Student: The target is a ubiquinone-binding protein from Gammaproteobacteria.

Target sequence: MTTLSRHAIVGYTPAQMYRLVNDIDLYPQFLPWCRDSQILDQNEVEIIASISIAKGPLQHSFTTRNVLQHNESMEMTLINGPFKRLYGRWQFIPHDGEHGCHIKLEIDFEFSSKLIAIALDPIFTQIASSLVDAFCQRASQLYGHNSD

Starting minibinder: MLTFEEFLKIAKPIIERLKRGGYPNLYLQSEENKDGLVSEMKLVFIRNDGSSEKRVRIYFEGDELKIEE

In silico complex, binder last:
């Protein structure tokens, strides 16, 4: 089982960062490993989404249930995919009087096949480790331009 | 190694100095190990117009805390 926990502090609001992570259907626009994403079902408290990854030998799709706390957190659990278990939790905590955001990302995963895990675990670990930076870079593209 | 909150307290004087020095826009990253402890924190400080940045790395080398600016 692989566990990752990452922190970042950024100069964008919790609402701004939450929106980027919540917009799952936009992931292919800026995540190079994300070949496709689809929102299968959605309401105010959860999103069911399918993510297709293409990075080296990792060419797989998985479906997640994402439980939402508006502007505060997104908690991801596995519905279907090549994992024995998959868990993720984003937290968006006000920082510096609500002008900034403390982001915490927790990910636990384990592939269902031991043989596949040898090849895929390092690749998915790299993807998961890069998530916070990728969203912060996207935020800079979308929000930082307005500070001109 | 320290918790994220303890590590952030160490970083606070550096953050305040660079903010006052014209670099108020902070991007900070760290990773917790399985015990909830942090060994490294990377900070990037950017001017309001984005024209320049400063980078700081705070990390443990063994039991010794190191700061690279």
């Amino acid at each position: 089982m692989t566990t990752l926990s990452r922190h970042a502090i950024v100069g964008y609001t919790p609402a701004q960062m939450y929106r980027l992570v919540n917009d799952i259907d936009l992931y292919p626009q800026f995540l190079p490993w994300c070949r496709d994403s689809q929102i299968l079902d959605q309401n105010e408290v959860e999103i069911i989404a399918s993510i297709s990854i293409a990075k080296g030998p990792l060419q797989h799709s998985f479906t997640t249930r994402n439980v939402l706390q508006h502007n505060e957190s997104m908690e991801m659990t596995l519905i279907n995919g090549p994992f024995k278990r998959l868990y993720g939790r984003w937290q968006f905590i006000p920082h510096d009087g609500e002008h900034g955001c403390h982001i915490k990302l927790e990910i636990d995963f384990e592939f269902s096949s031991k043989l596949i895990a040898i090849a895929l675990d390092p690749i998915f670990t790299q993807i998961a480790s890069s998530l916070v930076d990728a969203f912060c870079q996207r935020a800079s593209q979308l929000y930082g331009h307005n500070s001109d | 190694m320290l918790t994220f909150e303890e590590f952030l307290k160490i970083a606070k004087p550096i953050i305040e100095r660079l903010k006052r020095g014209g670099y108020p826009n902070l991007y900070l990253q760290s990773e917790e190990n399985k015990d909830g402890l942090v060994s490294e924190m990377k900070l990037v400080f950017i001017r309001n117009d984005g024209s320049s940045e400063k980078r700081v790395r705070i990390y443990f080398e063994g039991d010794e805390l190191k700061i690279e600016e």

Every structure and every effect on binding discussed here comes from computation rather than experiment.

How does the binder fare with F4L, L8Q and S30N together?

Tutor: Predicted affinity decreases. In the parent sequence, Phe4 rests against target His7 and His102, Leu8 meets target Ile9, and Ser30 pairs its backbone with target His7. The mutant cannot be placed reliably on the target, so its contacts offer no explanation.

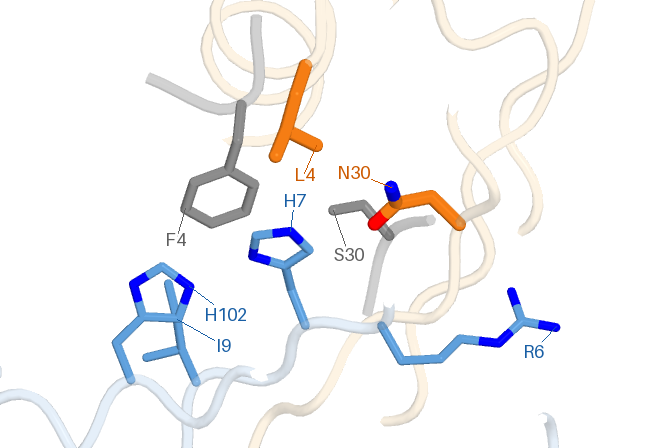
F4L and S30N, with old side chains in gray, new ones in orange, and target Arg6, His7, Ile9 and His102 in blue. Throughout, dashed lines are the polar contacts of just the one model drawn; some don't hold up in repeat predictions, and the text doesn't count them.

Student: What about F4Y alone?

Tutor: That gives a predicted loss. Tyrosine adds only a hydroxyl to the ring lying against target His7 and His102. There may be no room for it, but the mutant's position is too uncertain to tell.

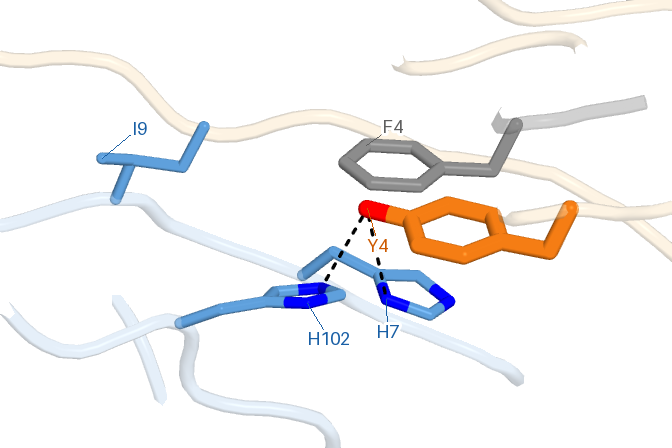
F4Y beside target His7, Ile9 and His102.

Student: And L28Y?

Tutor: Predicted affinity decreases again. Binder Leu28 holds target Ile9 through both a backbone hydrogen bond and nonpolar contact. A bulkier ring may fit less well there, though no dependable model of this complex emerges.

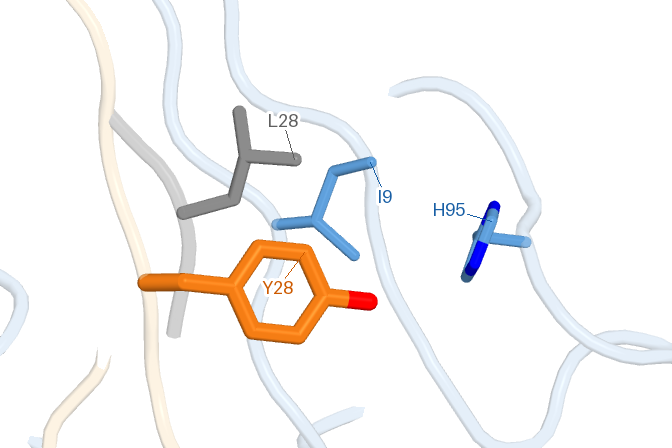
L28Y near target Ile9 and His95.

Student: What do Q29S and S30A do?

Tutor: They bring a large predicted gain, and this mutant becomes the parent sequence. Ser29 keeps glutamine's hydrogen bonds to target Arg6 and Asp133 and also nestles against target Ala8, while Ala30 retains the backbone bond to target His7. Elsewhere, binder Tyr27 reaches target Gln137 and binder Lys42 forms a salt bridge with target Asp133, although binder Glu32 loses a hydrogen bond to target Ser5. Smaller side chains may let the strand sit closer, but neither substitution can be credited alone.

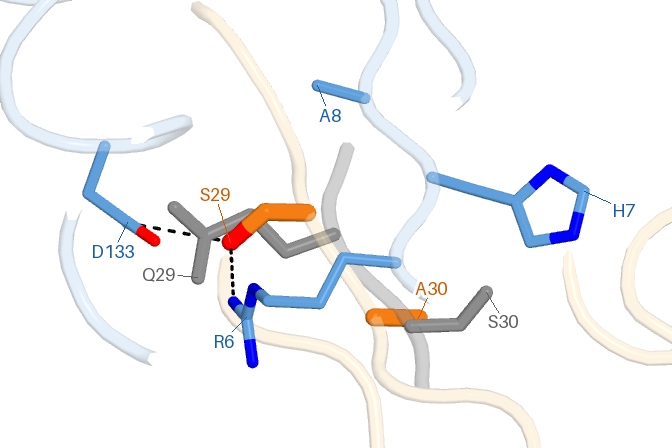
Q29S and S30A with target Arg6, His7, Ala8 and Asp133.

Student: How does Y27W compare with that?

Tutor: Predicted affinity increases, so Trp27 is carried forward. It gives up tyrosine's hydrogen bond to target Gln137 but still lies across target Val10, Asp133, Cys136 and Gln137, which its broader ring plausibly covers better. Binder Asn48 also gains a backbone hydrogen bond to target His145.

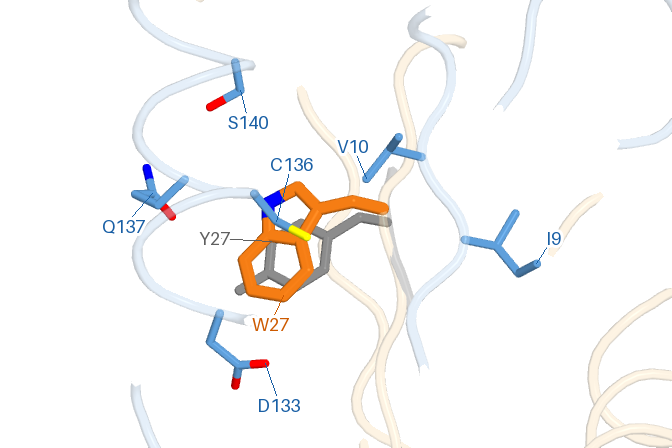
Y27W against target Val10, Asp133, Cys136 and Gln137.

Student: What happens with W27I, E31Y and N48Y?

Tutor: The result is a large predicted loss. Of tryptophan's target partners, Ile27 keeps only Cys136. Tyr31 touches target Leu4 and Arg6 but cannot replace glutamate's salt bridge to that arginine, and Tyr48 lets go of target His145. Binder Ser29 and Lys42 lose contacts too, so the damage may have several sources.

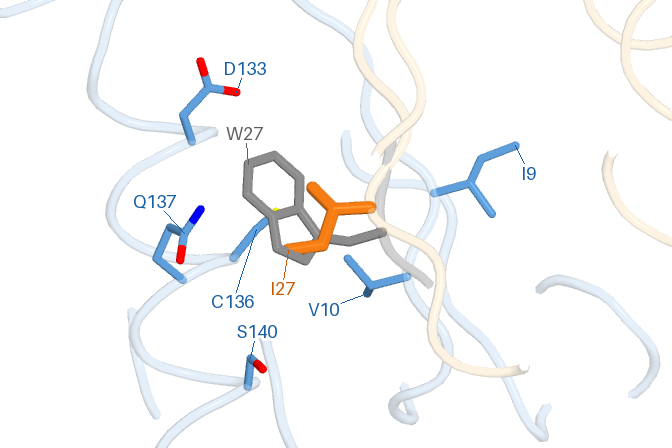
W27I with target Val10, Asp133, Cys136 and Gln137.

Student: And the single substitution E32H?

Tutor: Predicted affinity decreases sharply. His32 preserves the backbone pairing with target Ser5 and still leans on target His7, but glutamate's additional hydrogen bonds to both disappear, as does the bond from binder Asn48 to target His145. A carboxylate seems the better partner for this polar spot.

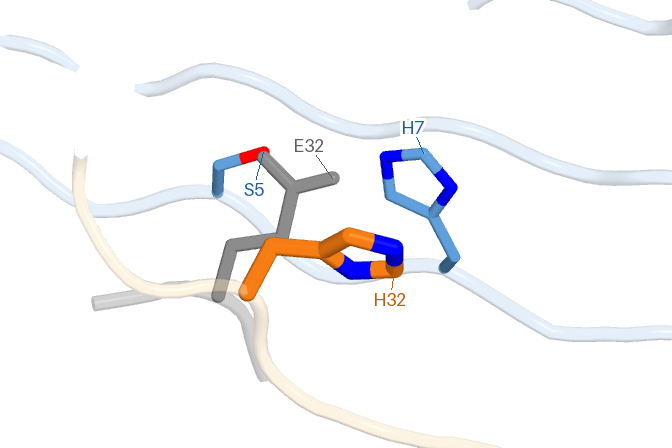
E32H beside target Ser5 and His7.

Student: What about N25L with W27I?

Tutor: This mutant shows a large predicted loss. Leu25 leaves target His145 and only grazes target Ile9. Ile27 reaches target Val10 and Cys136 but misses Asp133 and Gln137, and neighboring binder Leu28 and Ser29 shed contacts. Being hydrophobic is probably not enough at position 27, though the effect of Leu25 cannot be separated out.

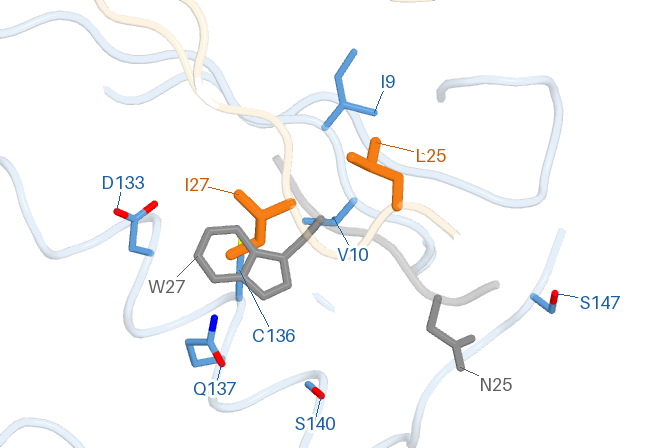
N25L and W27I near target Ile9, Val10, Asp133, Cys136 and Gln137.

Student: How does N25Q fare?

Tutor: Predicted affinity is essentially unchanged, so the parent sequence stays. The longer amide contacts target Gly144 instead of His145, and binder Asn48 loses its bond to that histidine. This target loop appears to tolerate some rearrangement.

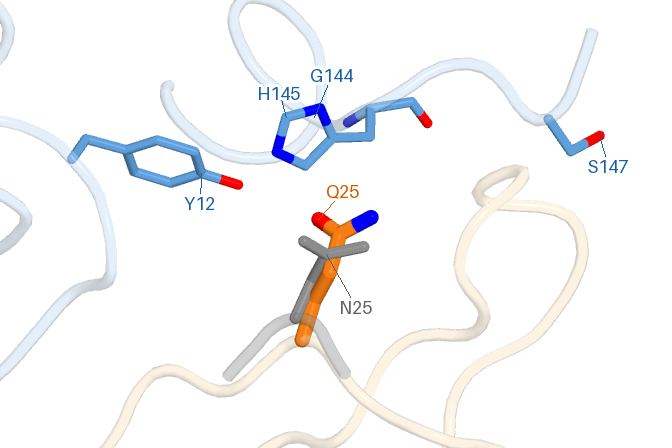
N25Q near target Tyr12, Gly144, His145 and Ser147.

Student: And L8Y together with N25Q?

Tutor: There is no clear predicted gain or loss, and neither is kept. Where Leu8 now only brushes target Ile9 and His95, Tyr8 presses on both and hydrogen-bonds to the histidine. Gln25 bonds to the backbone of target Gly144. These new bonds may merely repay the cost of displacing water.

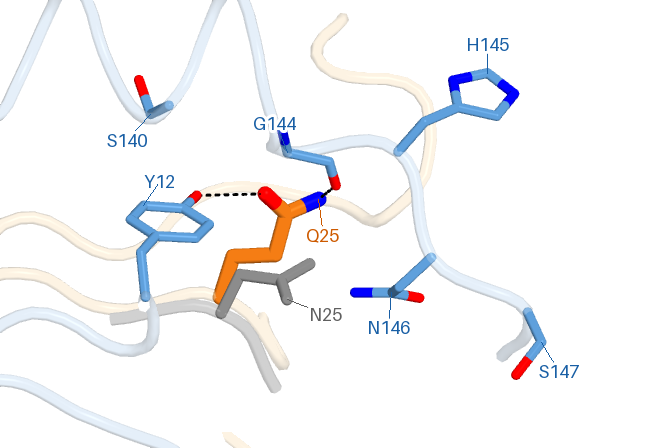
N25Q with target Tyr12, Ser140, Gly144 and His145.

Student: What does E53Q do?

Tutor: Predicted affinity stays about level, and Glu53 remains. It hardly reaches target Gln137, and Gln53 only skims that residue and target Ser140, so the charge probably matters little at this fringe.

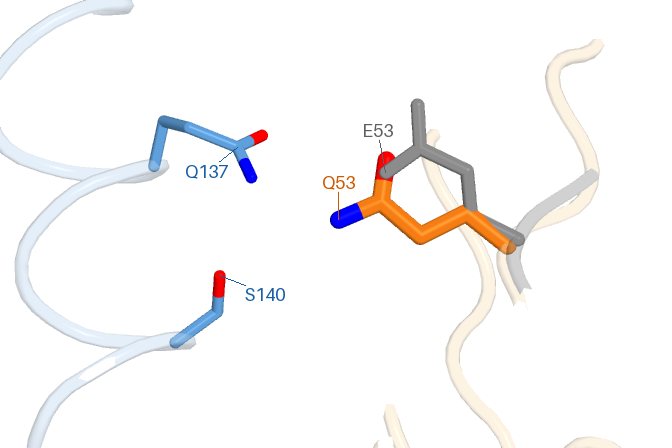
E53Q near target Gln137 and Ser140.

Student: How about N25S, W27L and S29A?

Tutor: Together they cause a large predicted loss. Ser25 has no lasting target contact, Leu27 retains only target Cys136, and Ala29 lacks the hydroxyl that bonds to target Arg6 and Asp133. The salt bridge from binder Lys42 to target Asp133 also goes, leaving that aspartate stripped of its main partners.

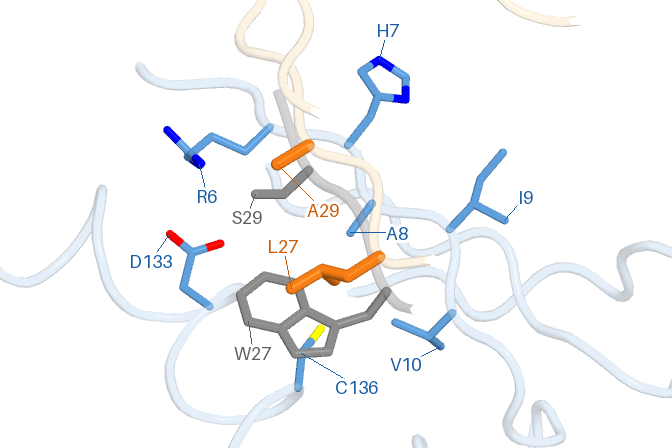
W27L and S29A with target Arg6, Ala8, Val10, Asp133 and Cys136.

Student: What comes of L28Y, E32T and D49N?

Tutor: Predicted affinity decreases steeply. Tyr28 maintains leucine's contacts with target Ile9, and position 49 remains marginal to target His145. The shorter Thr32 still bonds to target Ser5 but loses the hydrogen bond to target His7. That could contribute, as could Tyr28, which is unfavorable alone in the starting design.

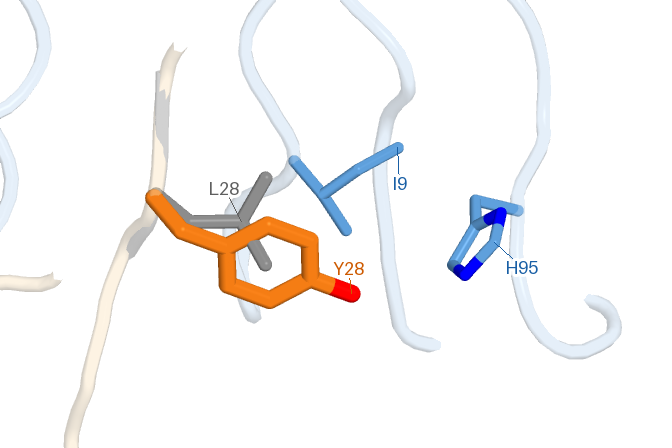
L28Y beside target Ile9 and His95.

Student: And L28Y with E31N and D49S?

Tutor: That is also a large predicted loss. Tyr28 again holds target Ile9, while Ser49 drops a faint contact with target His145. Neutral Asn31 stays against target Arg6 without the salt bridge. The missing charge is one plausible cause; any penalty from Tyr28 is not visible in its contacts.

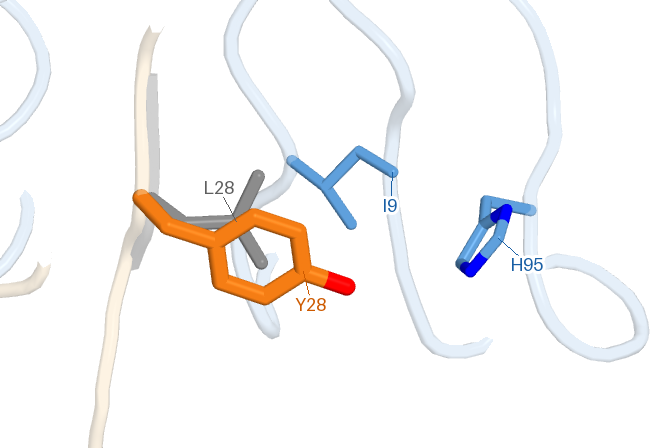
L28Y with target Ile9 and His95.

Student: What about G21E, P24R and W27Y?

Tutor: They yield a predicted gain, and all three enter the parent sequence. Glu21, like the glycine, makes no stable target contact. Arg24 lies against target His145, which proline does not, and binder Ile46 joins it as the bond from binder Asn48 is lost. Tyr27 covers the same target residues as tryptophan and adds hydrogen bonds to Asp133 and Gln137. Since tryptophan beats tyrosine in the earlier single substitution, the gain may come from the other changes or from the combination.

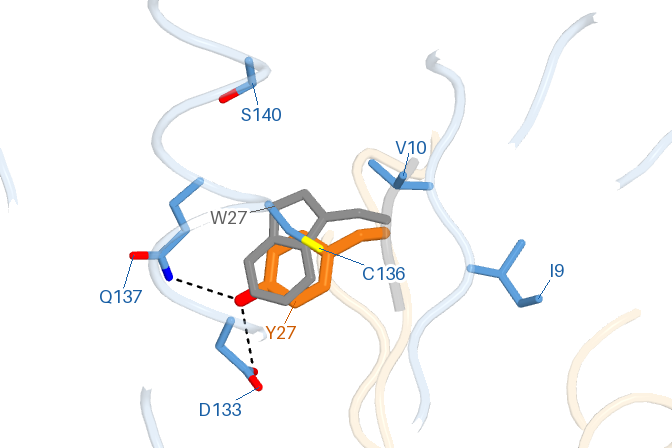
W27Y against target Val10, Asp133, Cys136 and Gln137.

Student: How do R24E and Y27N compare with that?

Tutor: Predicted affinity decreases greatly. Glu24 scarcely meets target His145, and Asn27 only grazes target Ile9 and Val10, abandoning the ring's contacts with target Asp133, Cys136 and Gln137. Binder Lys42 loses its salt bridge as well. Asparagine is probably too small to span the target's strand and helix.

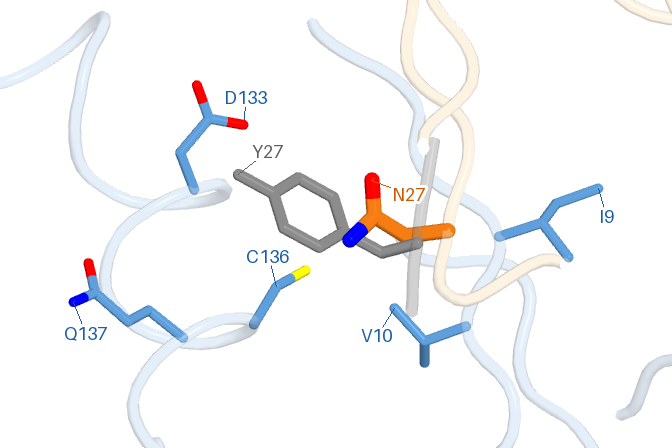
Y27N with target Ile9, Val10, Asp133, Cys136 and Gln137.

Student: And I46V?

Tutor: It makes little difference to predicted affinity, so Ile46 stays. The shorter valine no longer reaches target His145, which suggests that this particular contact is dispensable.

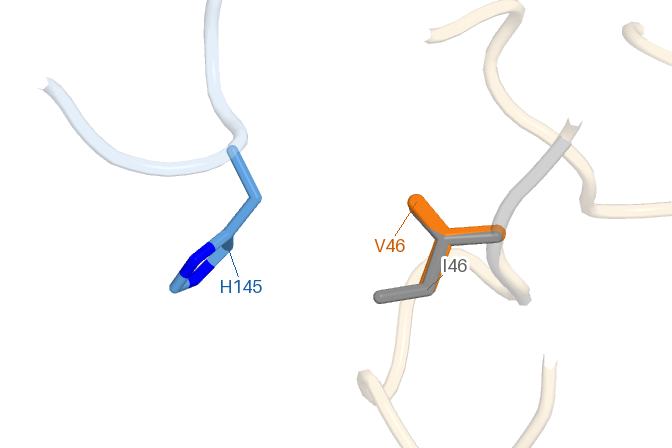
I46V near target His145.

Student: What happens with Y27H, A30S and E31D?

Tutor: A large predicted loss follows. Ser30 keeps the backbone bond to target His7, and Asp31 keeps the salt bridge to target Arg6. His27 touches target Val10 and Cys136 but loses Asp133 and Gln137, while binder Lys42 parts from that aspartate. The contacts point toward position 27 without isolating it.

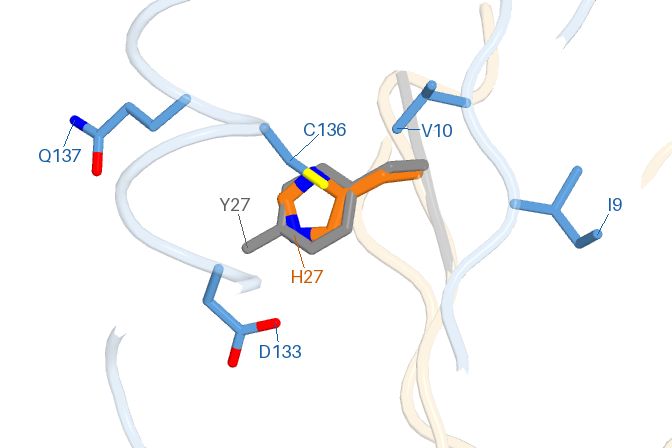
Y27H with target Val10, Asp133, Cys136 and Gln137.

Student: What do L26D and E31I do?

Tutor: Predicted affinity decreases markedly. Asp26 trades leucine's contact with target His145 for hydrogen bonds to target Tyr12 and Ser140. Ile31 touches target Arg6 but cannot pair with its charge, and binder Ser29 loses its bond to that arginine. The new hydrogen bonds apparently fail to compensate.

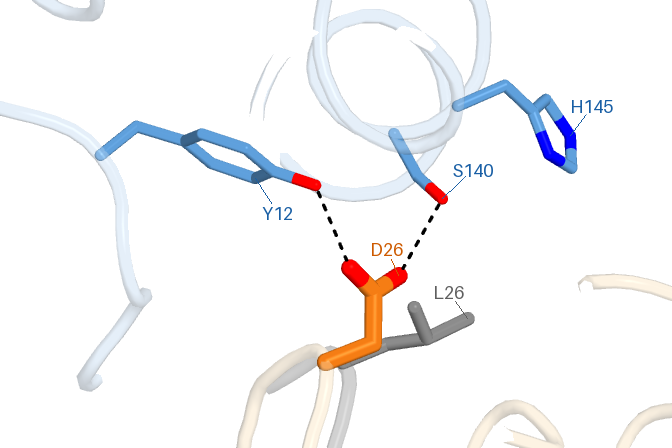
L26D near target Tyr12, Ser140 and His145.

Student: Which design is best overall?

Tutor: The one carrying G21E, P24R, Q29S and S30A, with position 27 back at tyrosine. It shows a large predicted gain over the start, and its interface is modelled with confidence.

Its sequence is: MLTFEEFLKIAKPIIERLKREGYRNLYLSAEENKDGLVSEMKLVFIRNDGSSEKRVRIYFEGDELKIEE

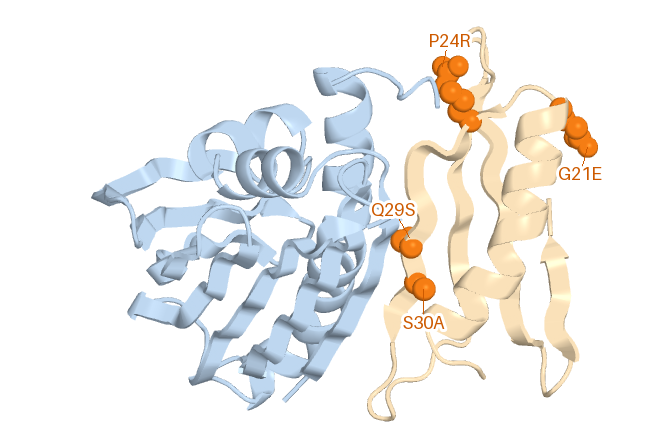
The whole final complex, with the target pale blue, the binder pale orange and side chains that differ from the start as orange spheres.

Student: So what does this target want from a binder?

Tutor: The predictions favor a strand that pairs with the target's own, joining the backbones of binder Leu28, Ala30 and Glu32 to target Ile9, His7 and Ser5. Along it, they favor a large aromatic, tyrosine or tryptophan, at position 27, spanning target Val10, Asp133, Cys136 and Gln137. They also favor the small pair Ser29 and Ala30, with serine's hydroxyl linking target Arg6 and Asp133. Binder Glu31 and Lys42 supply opposite charges to those two residues, while binder Glu32 and Phe4 meet target His7.

The predictions argue against tyrosine at binder positions 4 or 28 and histidine at 32. Mutants with a side chain smaller than tyrosine at 27, or without the negative charge at 31, also fare poorly, though always alongside other substitutions. Extra hydrogen bonds at the rim bring no reliable predicted gain, so the priority is to preserve the aromatic coverage and polar pairings of the central strand.